The target was a helicase associated domain protein from Streptomyces, possibly a single domain of it.

Target sequence: QAPPQPAGRAARQKRQLDHGLAAVEAFRAREGHLDIRQRDTVTLDGEEFKVGQWLNNLRKRWDTLPEDHLQAVTAAGLTPLAQPAHPTSP

Starting binder sequence: MSLEKEIKKILEEAFKAKEGGKEKLLKKLIKIAKRELKSKKKRKEAIRLFKDFAKAFGKTLALKKKGKLSEEDIENFIKYAASELARIIRRIQ

Computed backbone of the complex, before any changes:
């Protein structure tokens, strides 16, 4: 069994994840799809949220996500695939 | 069969494997990269991305084995991941 995390840190990290997932849902509701690009933003609670940067950072750390975080992002329809920055030149 | 459908089948097989699903997935994705991409540089880029995906996929397999993913979660993962993997190959081409 994995060692327990400090309760305050774990709760804060989960709230931060849930906040980003709310932004993903706001994007999906606005756009009708989950093809979120790096520069995309969404309005969440009256403020701009950089959902594209958030998702990019999430994908960089995907393989180290705690089990409950991985379960949540998978249920939201997110995958671990980062988009290539540009097509490679010849 | 379309590239997306081919990758979807590979993902389905990897989820069904008793063991070694991550390794079987990566081997087949590498084979696809070598088939679809002619440049060594483009192949290397795709293979690097596929190695990262396979590592993350191993964590998803572990979650499934623990009964923490619904059938719908698995179906959606396969659908979205197959689409994204096919898109990566097309964009690198």
């Amino acid at each position: 069994q994995a060692p327990p995390q400090p309760a305050g840190r774990a709760a804060r990290q989960k709230r931060q994840l849930d906040h980003g997932l709310a932004a993903v849902e706001a994007f999906r509701a606005r756009e009708g799809h989950l093809d979120i690009r790096q520069r995309d933003t969404v309005t969440l609670d009256g403020e701009e949220f950089k959902v594209g940067q958030w998702l990019n950072n999430l994908r960089k750390r995907w393989d180290t996500l705690p089990e409950d975080h991985l379960q949540a992002v998978t249920a939201a329809g997110l995958t671990p695939l980062a988009q290539p920055a540009h097509p490679t030149s010849p | 069969m379309s590239l997306e459908k081919e990758i979807k089948k590979i993902l389905e097989e990897a989820f069904k494997a008793k063991e070694g699903g991550k390794e079987k997935l990566l081997k087949k994705l590498i084979k696809i990269a070598k088939r679809e991409l002619k440049s060594k540089k483009k192949r290397k880029e795709a293979i690097r991305l596929f190695k990262d995906f396979a590592k993350a996929f191993g964590k998803t397999l572990a979650l499934k084995k623990k009964g923490k993913l619904s059938e719908e979660d698995i179906e959606n993962f396969i659908k979205y991941a197959a689409s994204e993997l096919a898109r990566i190959i097309r964009r690198i081409q």

No experimental data were used, and all structures and outcomes described here are computational predictions.

## Round 1: D52E

The binder mutation D52E scored above the starting design and was kept in the parent sequence. Neither acid at this helix 3 position touched the target consistently, so direct contacts did not explain the gain. Elsewhere, the binder's F77 and R87 reached the target's T79 and D35, respectively, while binder R91 came near the like-charged target R37.

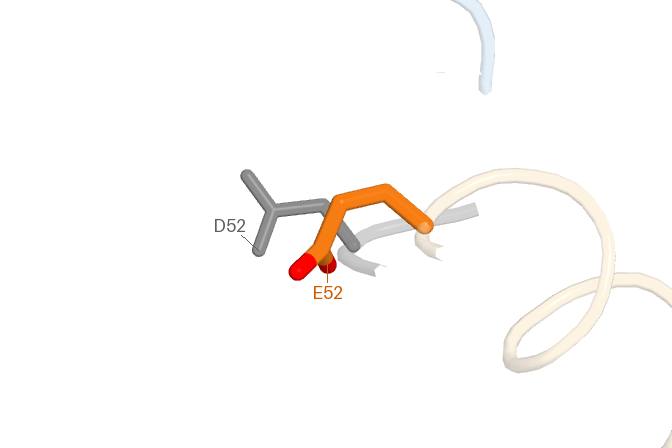
D52E, with the old side chain in gray and the new in orange; target residues, blue in the close-ups, are too distant to be drawn here. Each close-up shows one of several predicted models, with close polar atoms joined by dashes; the text follows the consensus of the predictions, so the two can differ.

## Round 2: Y80R

Y80R, in helix 4, scored level with the parent sequence and was not retained. Tyrosine had rested against the target's L34 and G77. Arginine touched L34 and T79 and hydrogen-bonded to the L34 backbone, but brought its positive charge near target R59. The binder also shifted, losing contacts that included its R87 with target D35. Gains and losses may have cancelled.

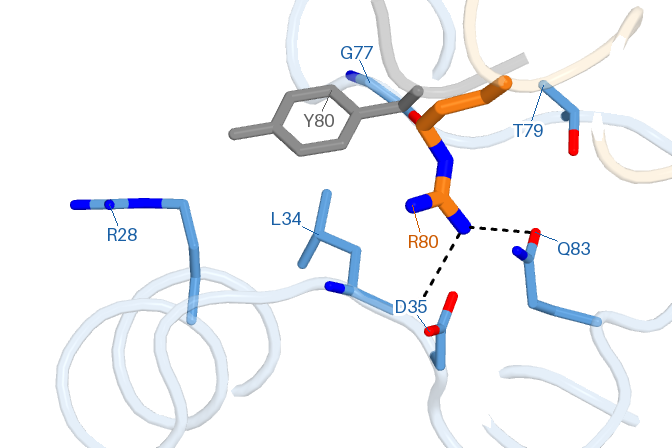
Y80R with target residues R28, L34, D35, G77, T79 and Q83.

## Round 3: F53Y

With F53Y, the design fell below the parent sequence. The helix 3 phenylalanine had lain against P80 and L81 in a target loop, and tyrosine kept these partners while adding T79. Its hydroxyl may have been costly to hold against a largely nonpolar surface without a hydrogen bond in return.

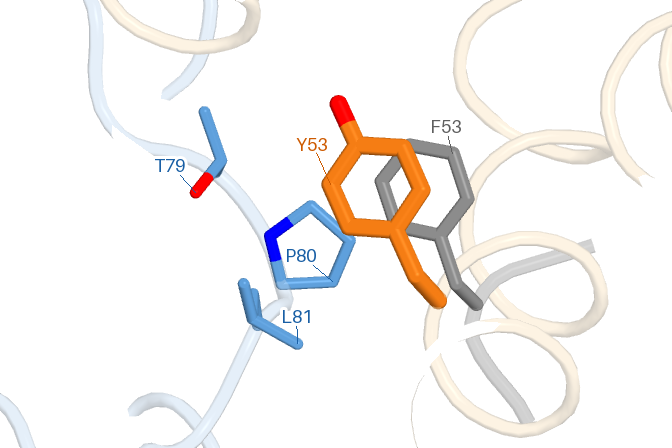
F53Y beside target residues T79, P80 and L81.

## Round 4: R87A

R87A scored below the parent sequence. From helix 4, arginine had leaned on the target's D35 and formed a salt bridge with it. Alanine, short and uncharged, made no lasting contact, suggesting that the charge pair was worth keeping.

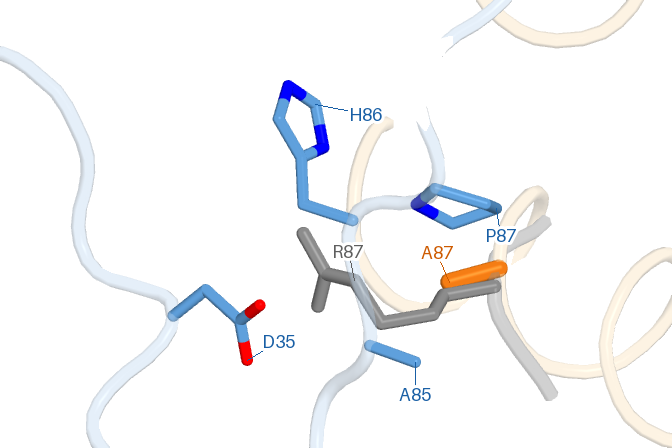
R87A with target residues D35, A85, H86 and P87.

## Round 5: I88V

I88V lifted the score above that of the parent sequence and was carried forward. Isoleucine, in helix 4, had touched the target's L81 and P84; valine, one carbon smaller, met only L81 in this model. Meanwhile, binder Y80 reached target H33, and binder R87 reached target Q83. The smaller side chain may have let the helix settle more comfortably.

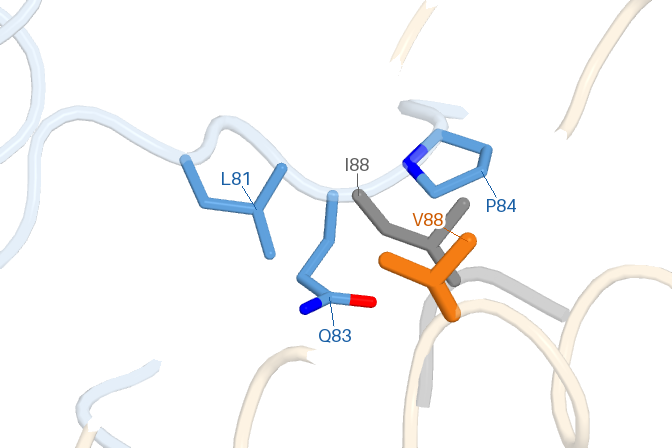
I88V next to target residues L81, Q83 and P84.

## Round 6: K68Q

The score was essentially unchanged by K68Q, so the parent sequence stood. Lysine, in the loop between helices 3 and 4, had made a salt bridge with target E67 and a backbone hydrogen bond with Q71. Glutamine traded these for a hydrogen bond to E67, implying that the positive charge was dispensable.

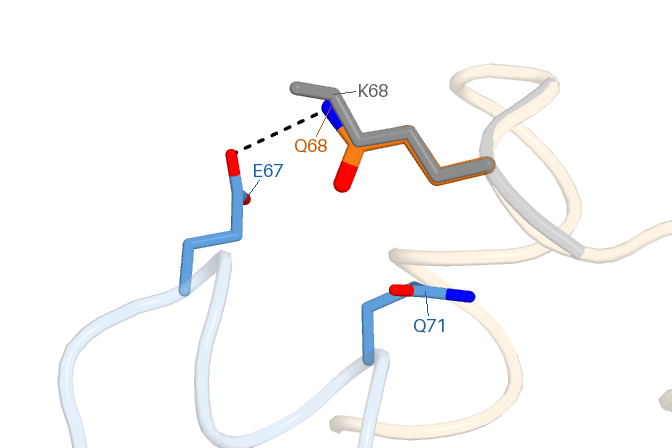
K68Q with target residues E67 and Q71.

## Round 7: F53Y

Tried on the parent sequence that now carried D52E/I88V, F53Y scored far below it. Phenylalanine had touched the target's T79 and L81, and tyrosine added P80, while binder K68 lost its salt bridge with target E67. Once more, a wider footprint did not help, consistent with a site that disfavored the polar hydroxyl.

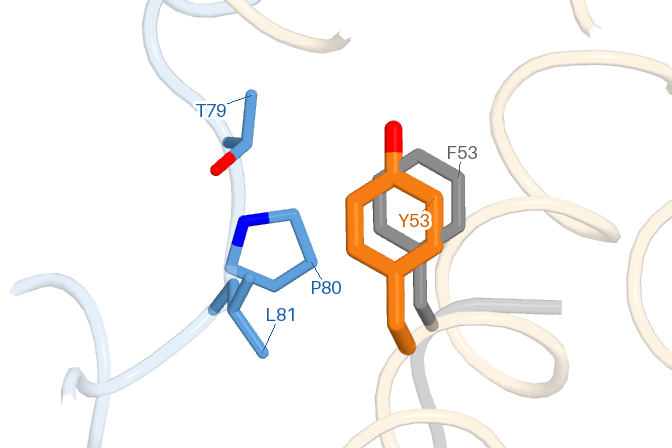
F53Y shown against target residues T79, P80 and L81.

## Round 8: E84F

E84F came in below the parent sequence. The helix 4 glutamate had formed a salt bridge with target R59, a hydrogen bond to T79 and a backbone hydrogen bond with Q83. Phenylalanine lay against T79, L81 and Q83 but kept none of those bonds, and the binder's L85 lost touch with target L81. Nonpolar bulk appeared to be a poor substitute for polar pairing here.

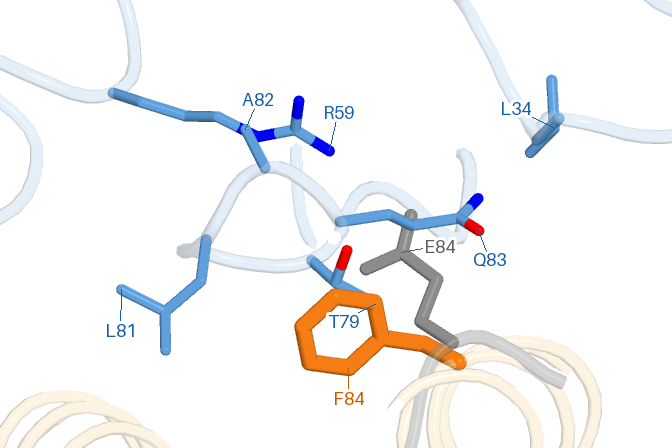
E84F among target residues L34, R59, T79, L81, A82 and Q83.

## Round 9: E84D

E84D scored above the parent sequence and joined D52E/I88V in the new one. Aspartate preserved the hydrogen bond to target T79 and the backbone bond with Q83, although the salt bridge with R59 disappeared. That bridge was evidently not essential. The shorter, less flexible acid may have made the remaining bonds at a lower cost in motion.

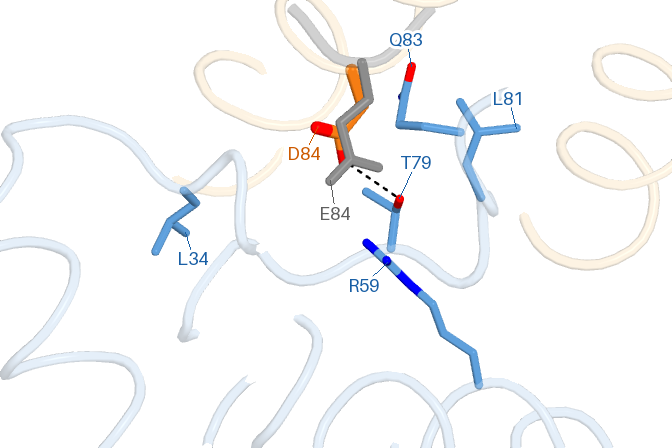
E84D among target residues L34, R59, T79, L81 and Q83.

## Round 10: A81L

A81L dropped the design far below the parent sequence. Alanine, in helix 4, had only grazed the target's T79, whereas leucine pressed against it. Some contacts appeared elsewhere, but binder N76 lost its hydrogen bond to the backbone of target A75, and binder Y80 lost target H33. Leucine probably needed more room than was available and disturbed the seating of the helix.

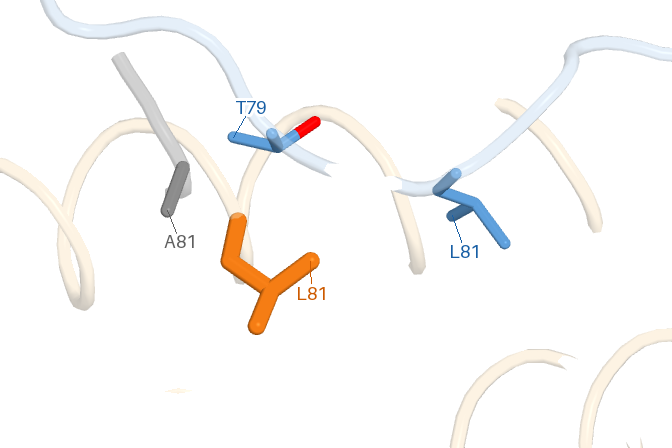
A81L near target residues T79 and L81.

## Round 11: K66P

The K66P variant scored below the parent sequence. Lysine, late in helix 3, had formed a salt bridge with target E67, and proline made no persistent contact. Binder K59 also moved off target L70 and gained D63. Because proline both removes the charge and tends to disrupt helices, either effect could have been responsible.

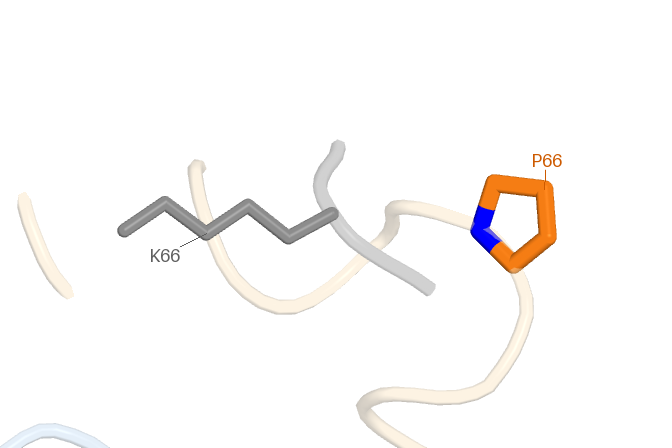
K66P, with the old binder laid onto the new pose and no target residue near enough to draw.

## Round 12: F53E

For F53E, the score lay far below that of the parent sequence. Glutamate kept contact with target T79 but gave up L81, which binder L85 also lost. A new salt bridge between binder K59 and target D63 did not rescue the design. Together with the tyrosine results, this suggested that position 53 needed a fully nonpolar side chain.

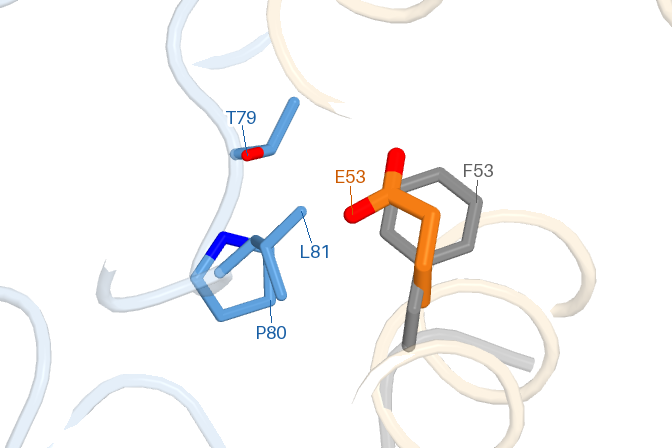
F53E beside target residues T79, P80 and L81.

## Round 13: K68S

K68S scored on a par with the parent sequence and was set aside. Serine only brushed the target's Q71, without lysine's backbone hydrogen bond there or its salt bridge to E67. As with glutamine, the loss had little effect, perhaps because exposed charge pairs gain little over contact with water.

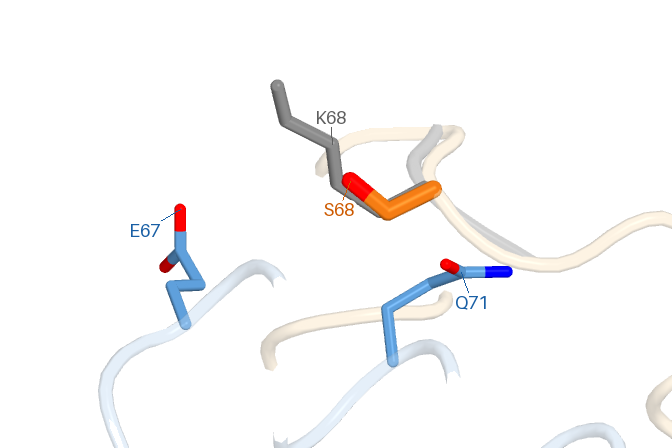
K68S with target residues E67 and Q71.

## Round 14: I92V

I92V left the score about where it was, and isoleucine stayed. Both side chains, near the binder's C-terminus, touched target P84. Isoleucine's extra carbon seemed to contribute little at this end of helix 4.

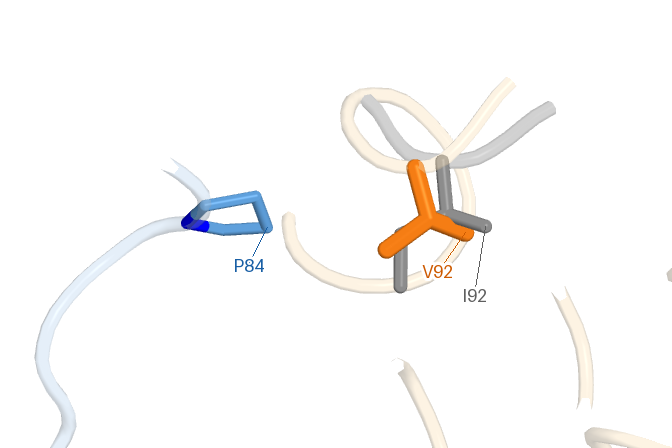
I92V next to target residue P84.

## Round 15: D84I

D84I placed the design below the parent sequence. Isoleucine touched the target's L34, D35 and L81 but lost aspartate's hydrogen bonds with T79 and Q83. The binder's R87 and R91 also rearranged, giving up target Q83 and P84, respectively. This echoed the phenylalanine result and supported a need for a hydrogen-bonding side chain here.

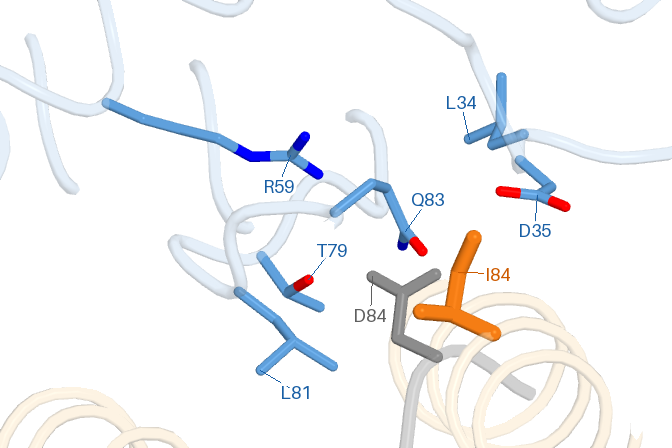
D84I among target residues L34, D35, R59, T79, L81 and Q83.

## Round 16: R87Q

With R87Q, the score was below that of the parent sequence. Glutamine still touched target Q83 but no longer met D35, and binder Y80 lost target H33. Since both glutamine and alanine forfeited the salt bridge and scored lower, arginine's charge and reach probably mattered.

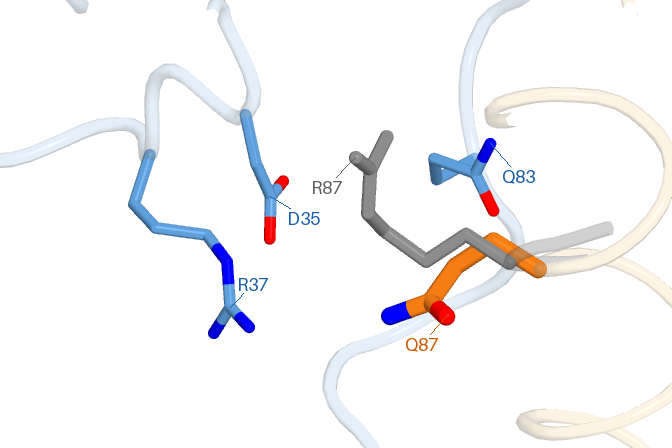
R87Q with target residues D35, R37 and Q83.

## Round 17: S83G

S83G scored much the same as the parent sequence and was not adopted. Neither residue at this helix 4 position engaged the target consistently. Binder R87 lost its contact with target Q83 at no apparent cost, again pointing to D35 as its more important partner.

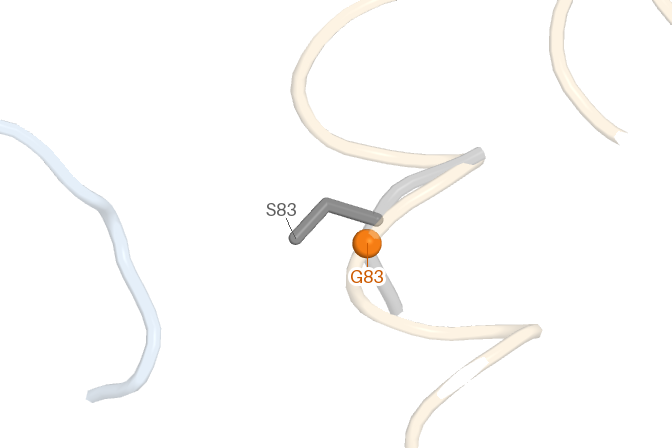
S83G, with no target residue close enough to be drawn.

## The resulting design

The best design carried D52E/E84D/I88V and scored far above the starting binder, with a confidently predicted interface.

Final binder sequence: MSLEKEIKKILEEAFKAKEGGKEKLLKKLIKIAKRELKSKKKRKEAIRLFKEFAKAFGKTLALKKKGKLSEEDIENFIKYAASDLARVIRRIQ

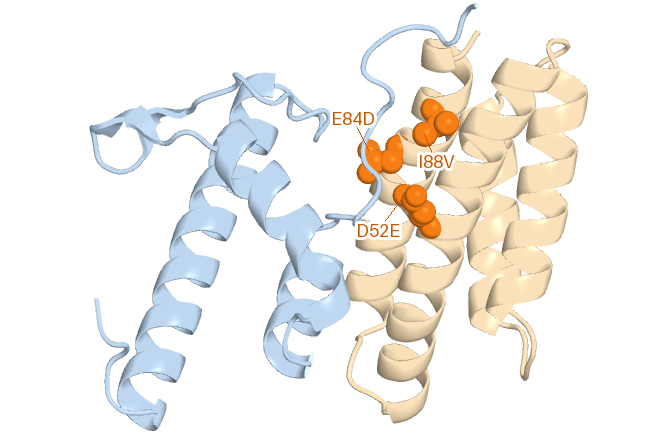
The final complex, with the target in pale blue, the binder in pale orange and the side chains that differ from the start as orange spheres.

The predictions favored a binder that covered the target's loop from T79 to P84 with well-fitted nonpolar side chains. The binder's L49, F53, L85 and V88 gathered around target L81, with binder A56 against P80 and I92 against P84. Phenylalanine was preferred to tyrosine or glutamate at position 53, valine to isoleucine at 88, and alanine to leucine at 81. Beside this patch, the models favored a short acid at binder position 84, hydrogen-bonded to target T79, and arginine at 87, paired with target D35. Glutamate was preferred at 52 for reasons the contacts left unclear.

Farther along, binder L63 rested on the target helix bearing E67, L70 and Q71, and binder L69 and F77 on its T74, though these positions were never varied. Lysine at binder position 66 paired with target E67 and was favored over proline. Positions 68, 80, 83 and 92 tolerated the substitutions tried.

The changes to avoid, according to the predictions, were added polarity at binder position 53, bulk at 81, nonpolar residues at 84, loss of the charge at 87 and proline at 66. Touching more of this target did not by itself improve predicted binding; a side chain's size and chemistry appeared to matter more.